How does a nanobody grip a surface where greasy side chains lie among charged ones? It must cover the nonpolar groups without stranding a charge or a backbone hydrogen-bonding group away from water. That is the problem posed by this site on a Rieske domain-containing protein from Corynebacterium. All structures and outcomes here are computed predictions about the interface, not measurements.

Target sequence: MTHLVLIAAVDELSPGTIRVFPREDTGLGAPLALVRDLNGEFHAVEDSCPHVGASFGRGVVHPDAVIECPLHHGLWCLRSGDAVRYPARTPAKIRRVEVREGGVWVSAGG

Starting nanobody: EVQLVESGGGLVQAGGFLRLSCELRGSTFDLRNVAWFRQAPGKEREFVAGMSVIPAYNEFVKGRFTISRDNAKSTVYLQMSSLKPEDTAIYFCARGKYKGLSPDPDEYAYWGRGTQVTVSS

This is the structural model for those sequences.
């Protein structure tokens, strides 16, 4: 069963920024990177780069909802999780995000 | 040990208002994962409103109920206005297992004993 958890306010993140939430803060099974893309849309990805497990927290947000891991610079699509650029090969784990009345809600299930 | 103490319930006529209080006693003072639930006879507990980084409300109370907090008193308030007979229930405050706010009662570890709100027509 999947439910949504309110983890942030919209105005806490500027476009192009990343906020990391440890699993103890949200009750999710893994740490979470909440990303606001360059168009202002929110995305959530498990905060472990699929290449070698680095956090996305110091990564770079690119156009078209793409995130760059800061360690070896792989690129992943934040909408689908698909790897975009080597060394990214394994998809990132994406979680559903909804914006409701100034709040950012993320799915707790998979 | 965390203890939640509700107060402020009572009998009120439709269209009236009440203010519920939930005082958190014990060791923790993070009010961002505190929520109000209600339970009418024969029904499951349902989420009413919660404190997070911002307030969140169930649709059936939006515009009528306001949640607020006083960190100095370790207290969360539920201001209820335009009360209807269908708001009649035992109101519980609860503290979540995690800092994120959830409408699912299974995500809450600590519960108060509840305070009765009765709205007469």

Numbering runs sequentially along each chain rather than by an antibody scheme. Substitutions are always in the binder, and each mutant is built on and compared with the working design, the best so far.

At the start, the binder's CDR2 loop lies against target Leu6, Ala8, Ala9 and Trp105. CDR3 makes backbone hydrogen bonds with target Leu6 and Asp25, and framework Lys62 forms a salt bridge with target Glu101.

## Mutant 1

Is predicted binding preserved with Val53 to Glu, Leu101 to Ile and Ser102 to Phe?

Result: No, it is reduced, and the mutant cannot be placed reliably on the target. Val53 originally covers target Ala8 and Ala9, a nonpolar patch that may suit a carboxylate poorly. Leu101 lies against and hydrogen-bonds to target Leu6, while Ser102 only grazes target His3 and Leu4. Any of the substitutions could be responsible.

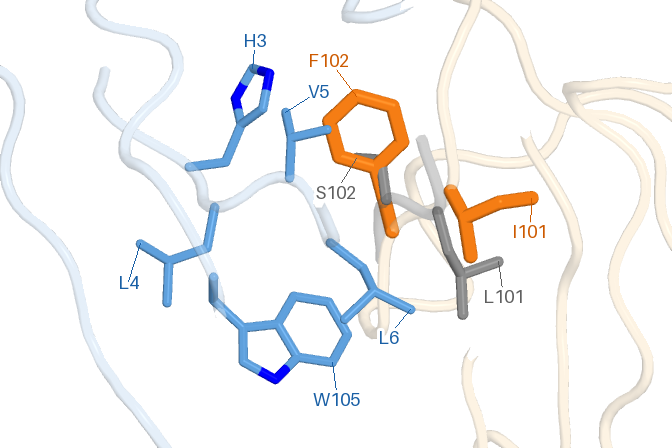
Leu101 to Ile and Ser102 to Phe near target His3, Leu4 and Leu6, with old side chains gray, new ones orange and target residues blue. Here and below, any dashes link polar atoms that lie close in one sampled model; the text follows the consensus of the predictions, so the two can differ.

## Mutant 2

With Asp104 to Glu, does the modelled binder hold the target any differently?

Result: Yes, it holds on better. Asp104 hardly reaches target His3, whereas Glu104 rests against it. The extra methylene probably supplies the reach while keeping the charge. Glu104 enters the working design.

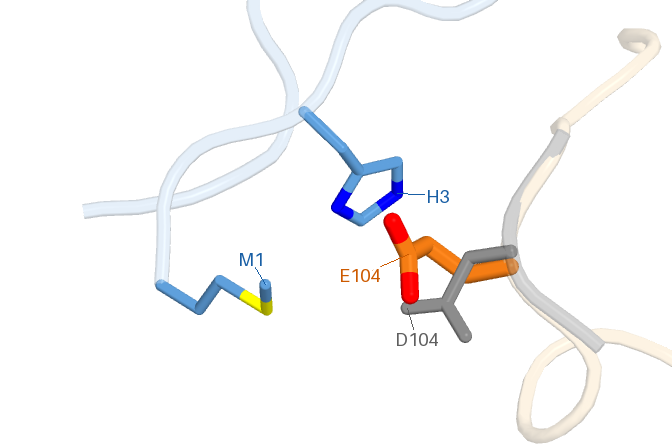
Asp104 to Glu beside target Met1 and His3.

## Mutant 3

What happens to predicted binding with Ile54 to Val and Pro103 to Glu?

Result: It likely goes up. The smaller Val54 keeps the contact with target Leu6. Pro103 only brushes target Leu4, but Glu103 lies against target Trp105, and binder Glu107 now meets target His3. Removing proline may let CDR3 settle differently, though neither substitution is tested alone. Both are carried forward.

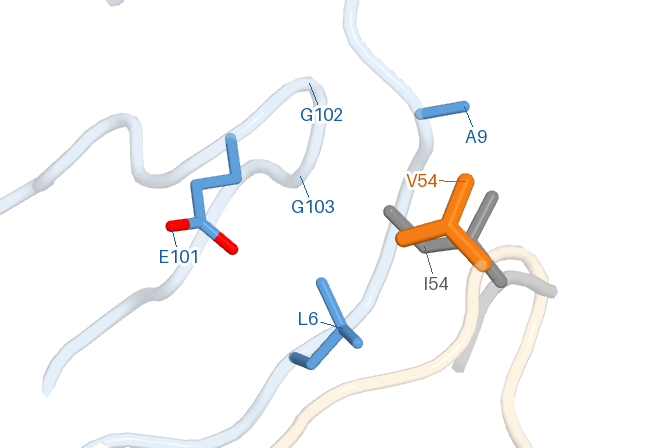
Ile54 to Val near target Leu6 and Ala9.

## Mutant 4

In which direction do Ser52 to Asp, Tyr98 to His and Glu103 to Tyr push computed binding?

Result: Sharply downward. His98 keeps tyrosine's contacts with target Thr26 and Gly27 and hydrogen-bonds to the backbone of target Glu24. Tyr103 adds a hydrogen bond to target Arg100. However, position 52 loosens its contact with target Leu6, and binder Gly100 loses its backbone bond to target Asp25. The new bonds apparently cannot make up for what is disturbed.

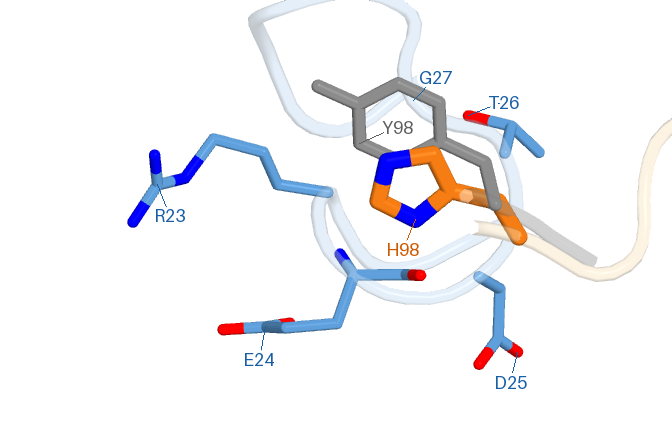
Tyr98 to His beside target Glu24, Thr26 and Gly27.

## Mutant 5

Does predicted binding survive Val53 to Ile and Tyr98 to Phe?

Result: It is reduced. Ile53 meets target Glu12 instead of Ala8 and Ala9, trading nonpolar partners for a charged one. Phe98, lacking the hydroxyl, keeps target Glu24 and Gly27 but loses Thr26. Either change in fit could explain the decline.

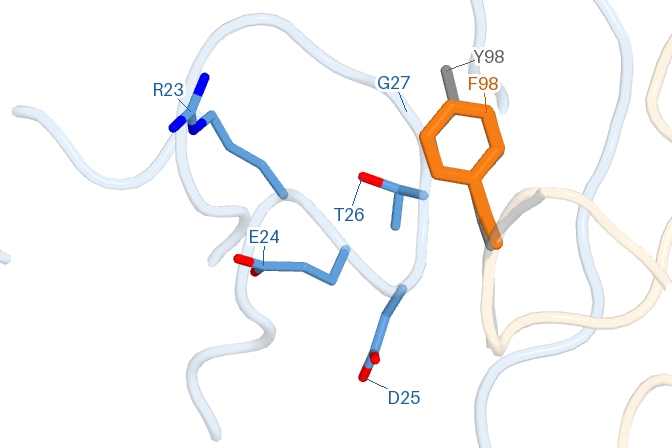
Tyr98 to Phe beside target residues Arg23 through Gly27.

## Mutant 6

If we swap in Val53 to Ala, Ala56 to His and Leu101 to Tyr, does the modelled hold change?

Result: Yes, it weakens greatly, and no dependable binding position emerges. Alanine offers less surface to target Ala8 and Ala9, while the new rings may crowd target Trp105 and Leu6, where Ala56 and Leu101 respectively sit. Their separate effects are unknown.

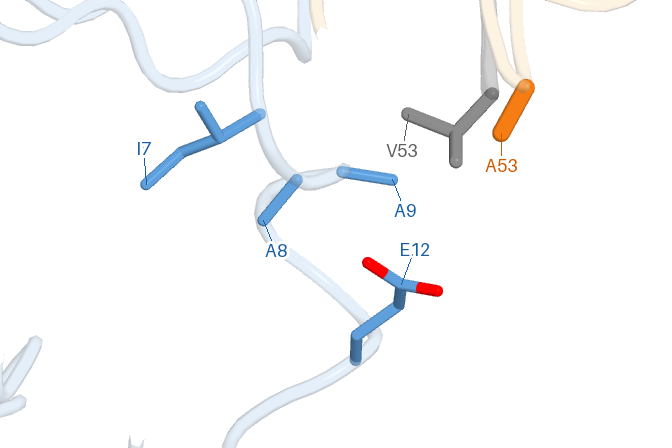
Val53 to Ala, overlaid on the earlier design's pose, near target Ala8, Ala9 and Glu12.

## Mutant 7

What becomes of predicted binding with Val54 to Pro, Gly100 to Ala and Leu101 to Thr?

Result: It likely falls steeply, and the docking becomes uncertain. In the working design, Val54 and Leu101 both cover target Leu6, and Gly100 bonds to the backbone of target Asp25. Proline constrains the loop and threonine is shorter and more polar than leucine, so the cover over target Leu6 may suffer from both sides.

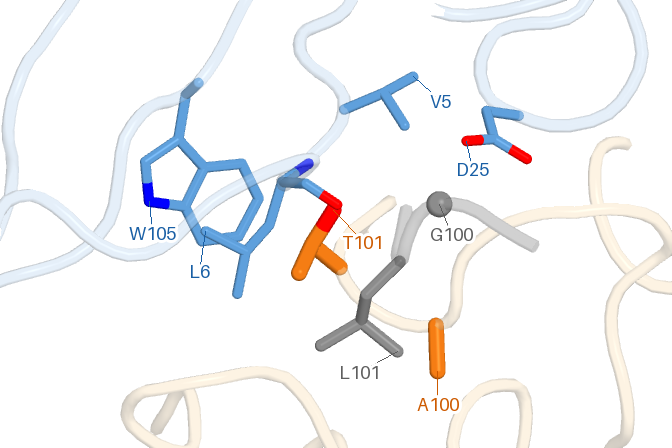
Gly100 to Ala and Leu101 to Thr, overlaid on the earlier design's pose, near target Val5, Leu6 and Asp25.

## Mutant 8

Which way does Gly100 to Tyr move computed binding?

Result: Downward. The ring reaches target Val5, Ile7 and Thr26, but position 100 loses its backbone bond to target Asp25. Binder Tyr98 leaves target Glu24, and binder Arg32 approaches the like-charged target Arg19. Despite a new hydrogen bond from binder Glu107 to target His3, accommodating the ring seems to cost more than it returns.

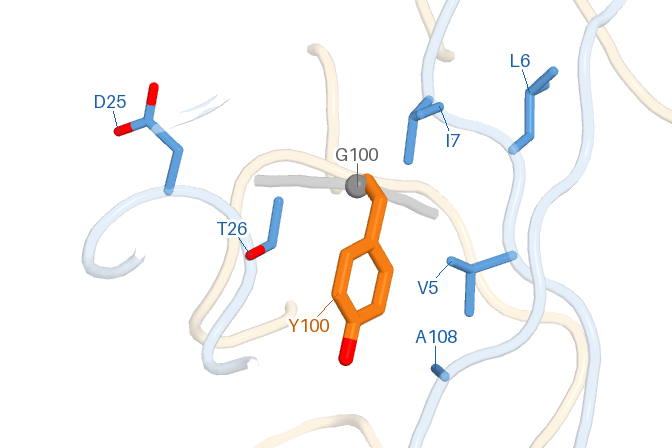
Gly100 to Tyr among target Val5, Ile7, Asp25 and Thr26.

## Mutant 9

Is predicted binding maintained with Ser52 to Ala, Gly100 to Ala and Glu107 to Ala?

Result: Maintained and improved. Ala100 touches target Val5 and Thr26 while keeping glycine's backbone bond to target Asp25. Elsewhere contacts thin out: Ala52 only skims target Leu6, Ala107 lets go of target His3, and Tyr98 leaves target Glu24. A methyl that fills space without breaking the bond is a plausible, though not isolated, source of the gain. All three alanines join the working design.

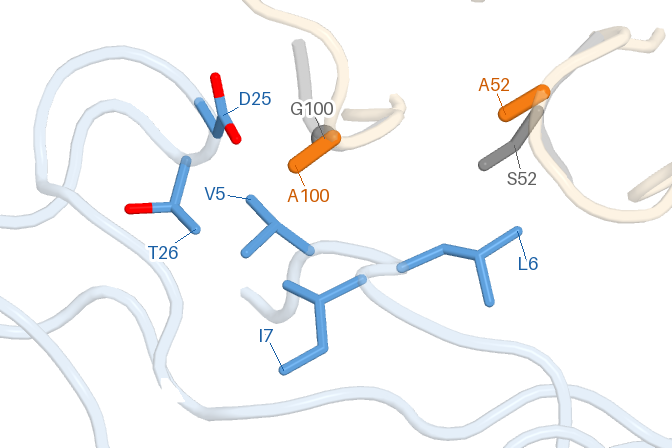
Gly100 to Ala and Ser52 to Ala near target Val5, Leu6, Asp25 and Thr26.

## Mutant 10

With Tyr98 to Phe, Leu101 to Phe and Glu104 to Leu, is the modelled grip any different?

Result: Yes, it is much weaker. Yet Phe98 still meets target Thr26 and Gly27, Phe101 keeps target Leu6 and Trp105 along with the backbone bond, and Leu104 stays against target His3. Binder Val53 even gains a contact with target Leu6. The contacts do not explain this loss.

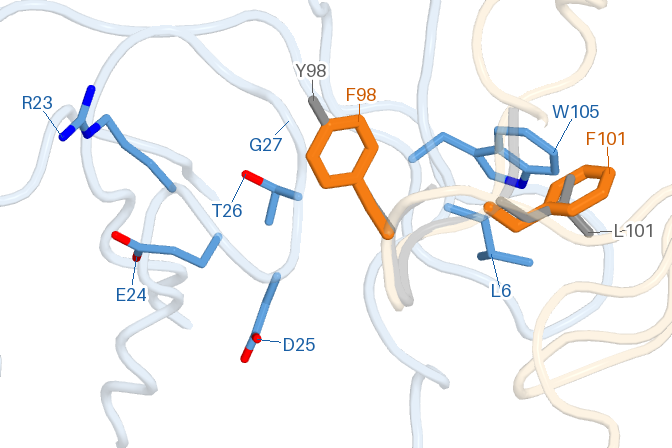
Tyr98 to Phe and Leu101 to Phe near target Leu6, Thr26, Gly27 and Trp105.

## Mutant 11

What happens to predicted binding with Arg32 to Tyr, Asp106 to Glu and Ala109 to Asp?

Result: It likely stays put. None of these positions touches the target consistently before or after, which may be why the shift toward negative charge matters little. The working design is unchanged.

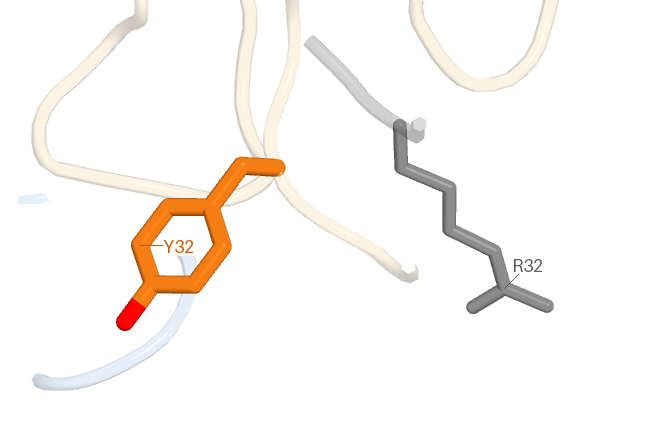
Arg32 to Tyr, with no target residue close enough to draw.

## Mutant 12

In which direction does Arg32 to Tyr alone push computed binding?

Result: Nowhere; it stays about the same. Neither side chain at this CDR1 position has a lasting partner on the target. Binder Lys99 loses some contact with target Asp25 at no evident cost. The substitution is not kept.

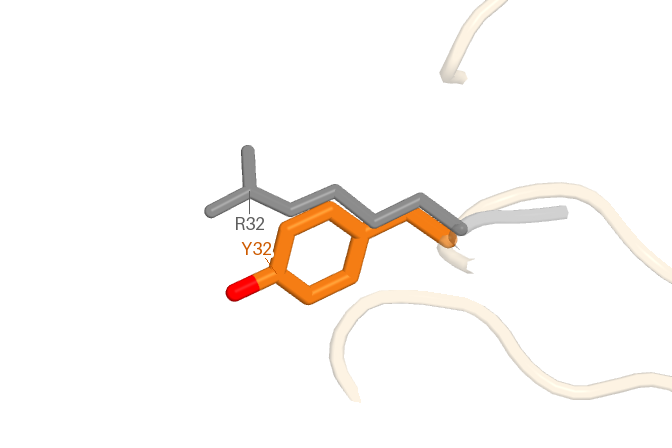
Arg32 to Tyr, shown without target residues because none lies close enough.

## Mutant 13

Is predicted binding preserved with Ala52 to Met, Ala100 to Thr and Ser102 to Thr?

Result: No, it is greatly reduced. Met52 gains contact with target Leu6 and Ile7, and Thr102 stays peripheral. Thr100 still meets target Val5 and Thr26 but loses the backbone bond to target Asp25. As with tyrosine, a side chain larger than methyl may displace the backbone here, although Met52 could also shift the fit.

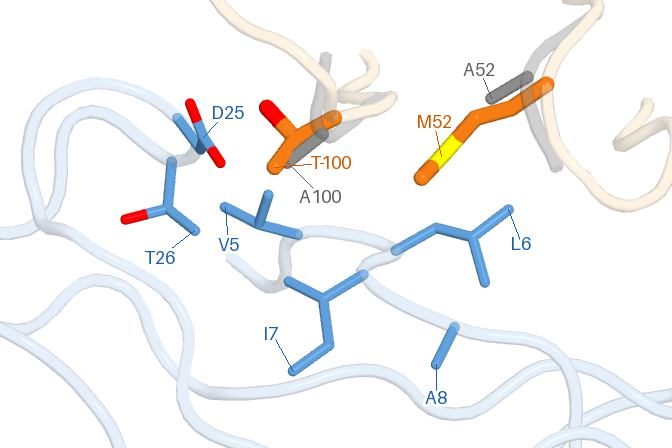
Ala100 to Thr and Ala52 to Met near target Val5, Leu6, Ile7 and Asp25.

## Mutant 14

If we introduce Val54 to Leu, Tyr98 to Asn and Leu101 to Phe, does the modelled hold change?

Result: Yes, it largely gives way, leaving no trustworthy arrangement of the complex. Val54 and Leu101 flank target Leu6, so enlarging both may crowd it. Asparagine also removes the ring that lies over target Thr26 and Gly27.

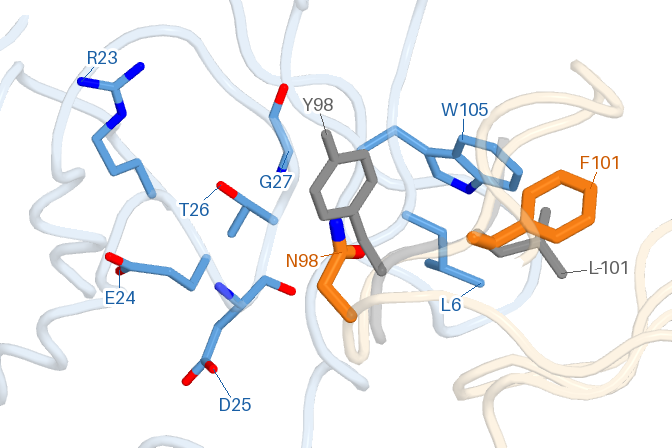
Tyr98 to Asn and Leu101 to Phe near target Leu6, Thr26, Gly27 and Trp105.

## Mutant 15

How does predicted binding respond to Val54 to Phe and Leu101 to Pro?

Result: It likely drops a long way, and the binder's placement is again unresolved. Proline lacks an amide hydrogen and may disrupt backbone pairing with target Leu6. Phenylalanine may be too bulky for valine's place against target Leu6 and Ala9.

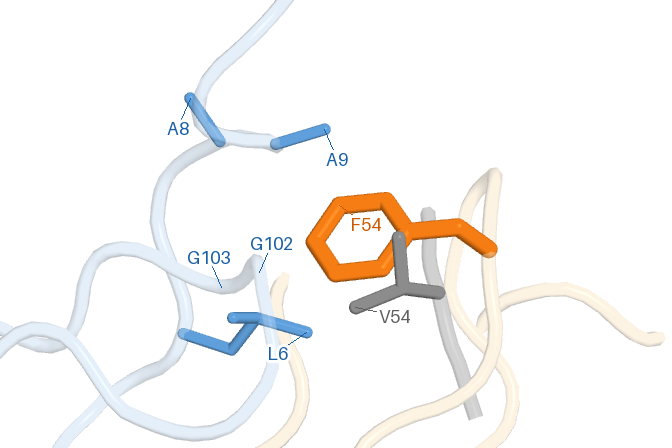
Val54 to Phe near target Leu6, Ala8 and Ala9.

## Mutant 16

Which way do Ala100 to Trp and Glu103 to Phe move computed binding?

Result: Steeply downward. Trp100 reaches beyond target Val5 and Thr26 to Ile7, Phe21, Leu28 and Leu32, and Phe103 firms up a faint contact with target Trp105. But binder positions 99 and 100 both lose their backbone bonds to target Asp25, and Tyr98 leaves target Thr26. The indole may gain its contacts by levering the loop out of place.

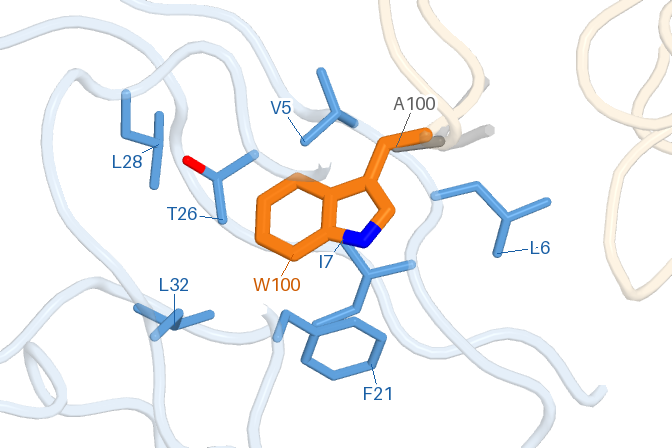
Ala100 to Trp among target Val5, Ile7, Phe21, Thr26, Leu28 and Leu32.

## Mutant 17

Is predicted binding retained with Leu31 to Lys, Lys99 to Arg and Ala109 to Asp?

Result: Retained and improved. Arg99 keeps lysine's backbone bond to target Asp25 and adds a hydrogen bond to the backbone of target Ile7, although it nears the positive target Arg19. Tyr98 gains target Asp25, while Ala100 loses target Val5. Positions 31 and 109 stay clear of the target, making arginine the likeliest contributor, though it is not tested alone. All three are carried forward.

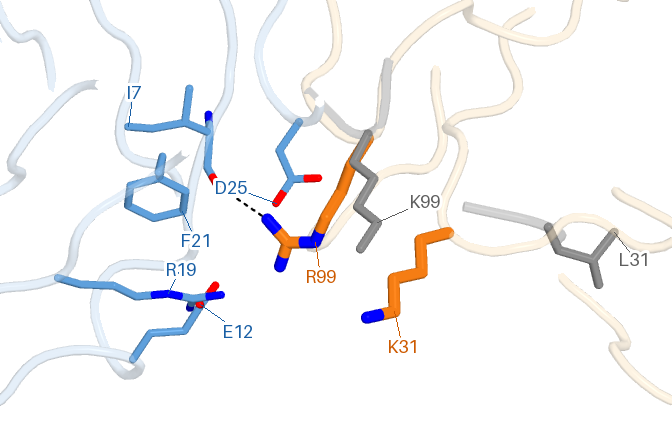
Lys99 to Arg and Leu31 to Lys, with target Ile7, Arg19 and Asp25.

## Mutant 18

With Lys31 to Leu, Asn33 to Gly and Glu104 to Tyr, does the modelled binder hold on any differently?

Result: Yes, far less well. Positions 31 and 33 remain off the interface, and Tyr104 still meets target His3. Binder Glu103 gains a salt bridge with target Arg100, but Tyr98 loses target Asp25 and Ala100 loses target Ile7. The contacts give no clear cause; glycine may loosen the fold, or target His3 may prefer an acidic neighbor.

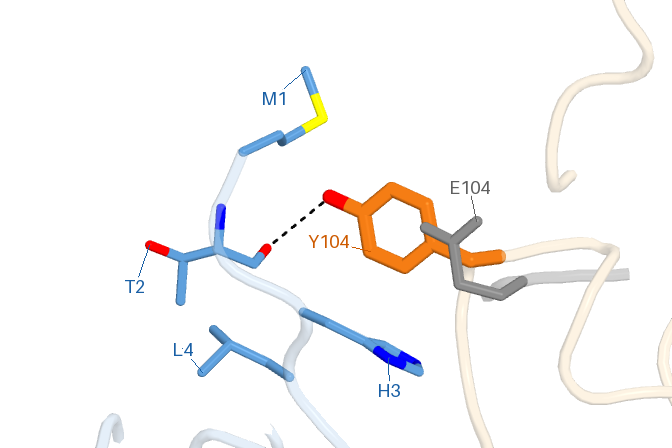
Glu104 to Tyr beside target residues Met1 through Leu4.

## What this target favors

The best design overall is mutant 17, with a confidently modelled interface and much better predicted binding than the start. It carries Lys31, Ala52, Val54, Arg99, Ala100, Glu103, Glu104, Ala107 and Asp109.

Final nanobody: EVQLVESGGGLVQAGGFLRLSCELRGSTFDKRNVAWFRQAPGKEREFVAGMAVVPAYNEFVKGRFTISRDNAKSTVYLQMSSLKPEDTAIYFCARGKYRALSEEPDAYDYWGRGTQVTVSS

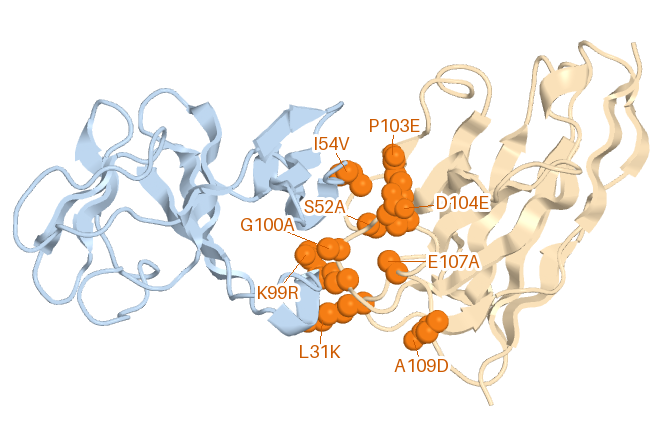
The final complex, with the target pale blue, the binder pale orange and side chains that differ from the start as orange spheres.

The predictions favor a CDR3 that keeps its backbone bonds, from binder positions 99 and 100 to target Asp25 and from 101 to target Leu6. Position 100 suits a small side chain such as alanine. Arginine at 99 can reach the backbone of target Ile7, and glutamate at 104 reaches target His3 better than aspartate does.

They also favor modest nonpolar side chains, binder Val53, Val54, Ala56 and Leu101, over target Leu6, Ala8, Ala9 and Trp105, with binder Tyr98 across target Asp25 to Gly27. Every mutant altering Val53, Tyr98 or Leu101 fares worse, though always with other substitutions present. Binder Lys62 retains its salt bridge to target Glu101 but is never tested.

The predictions argue against bulk at position 100, against large rings or proline around target Leu6, and against buying extra side-chain contact at the price of a backbone hydrogen bond.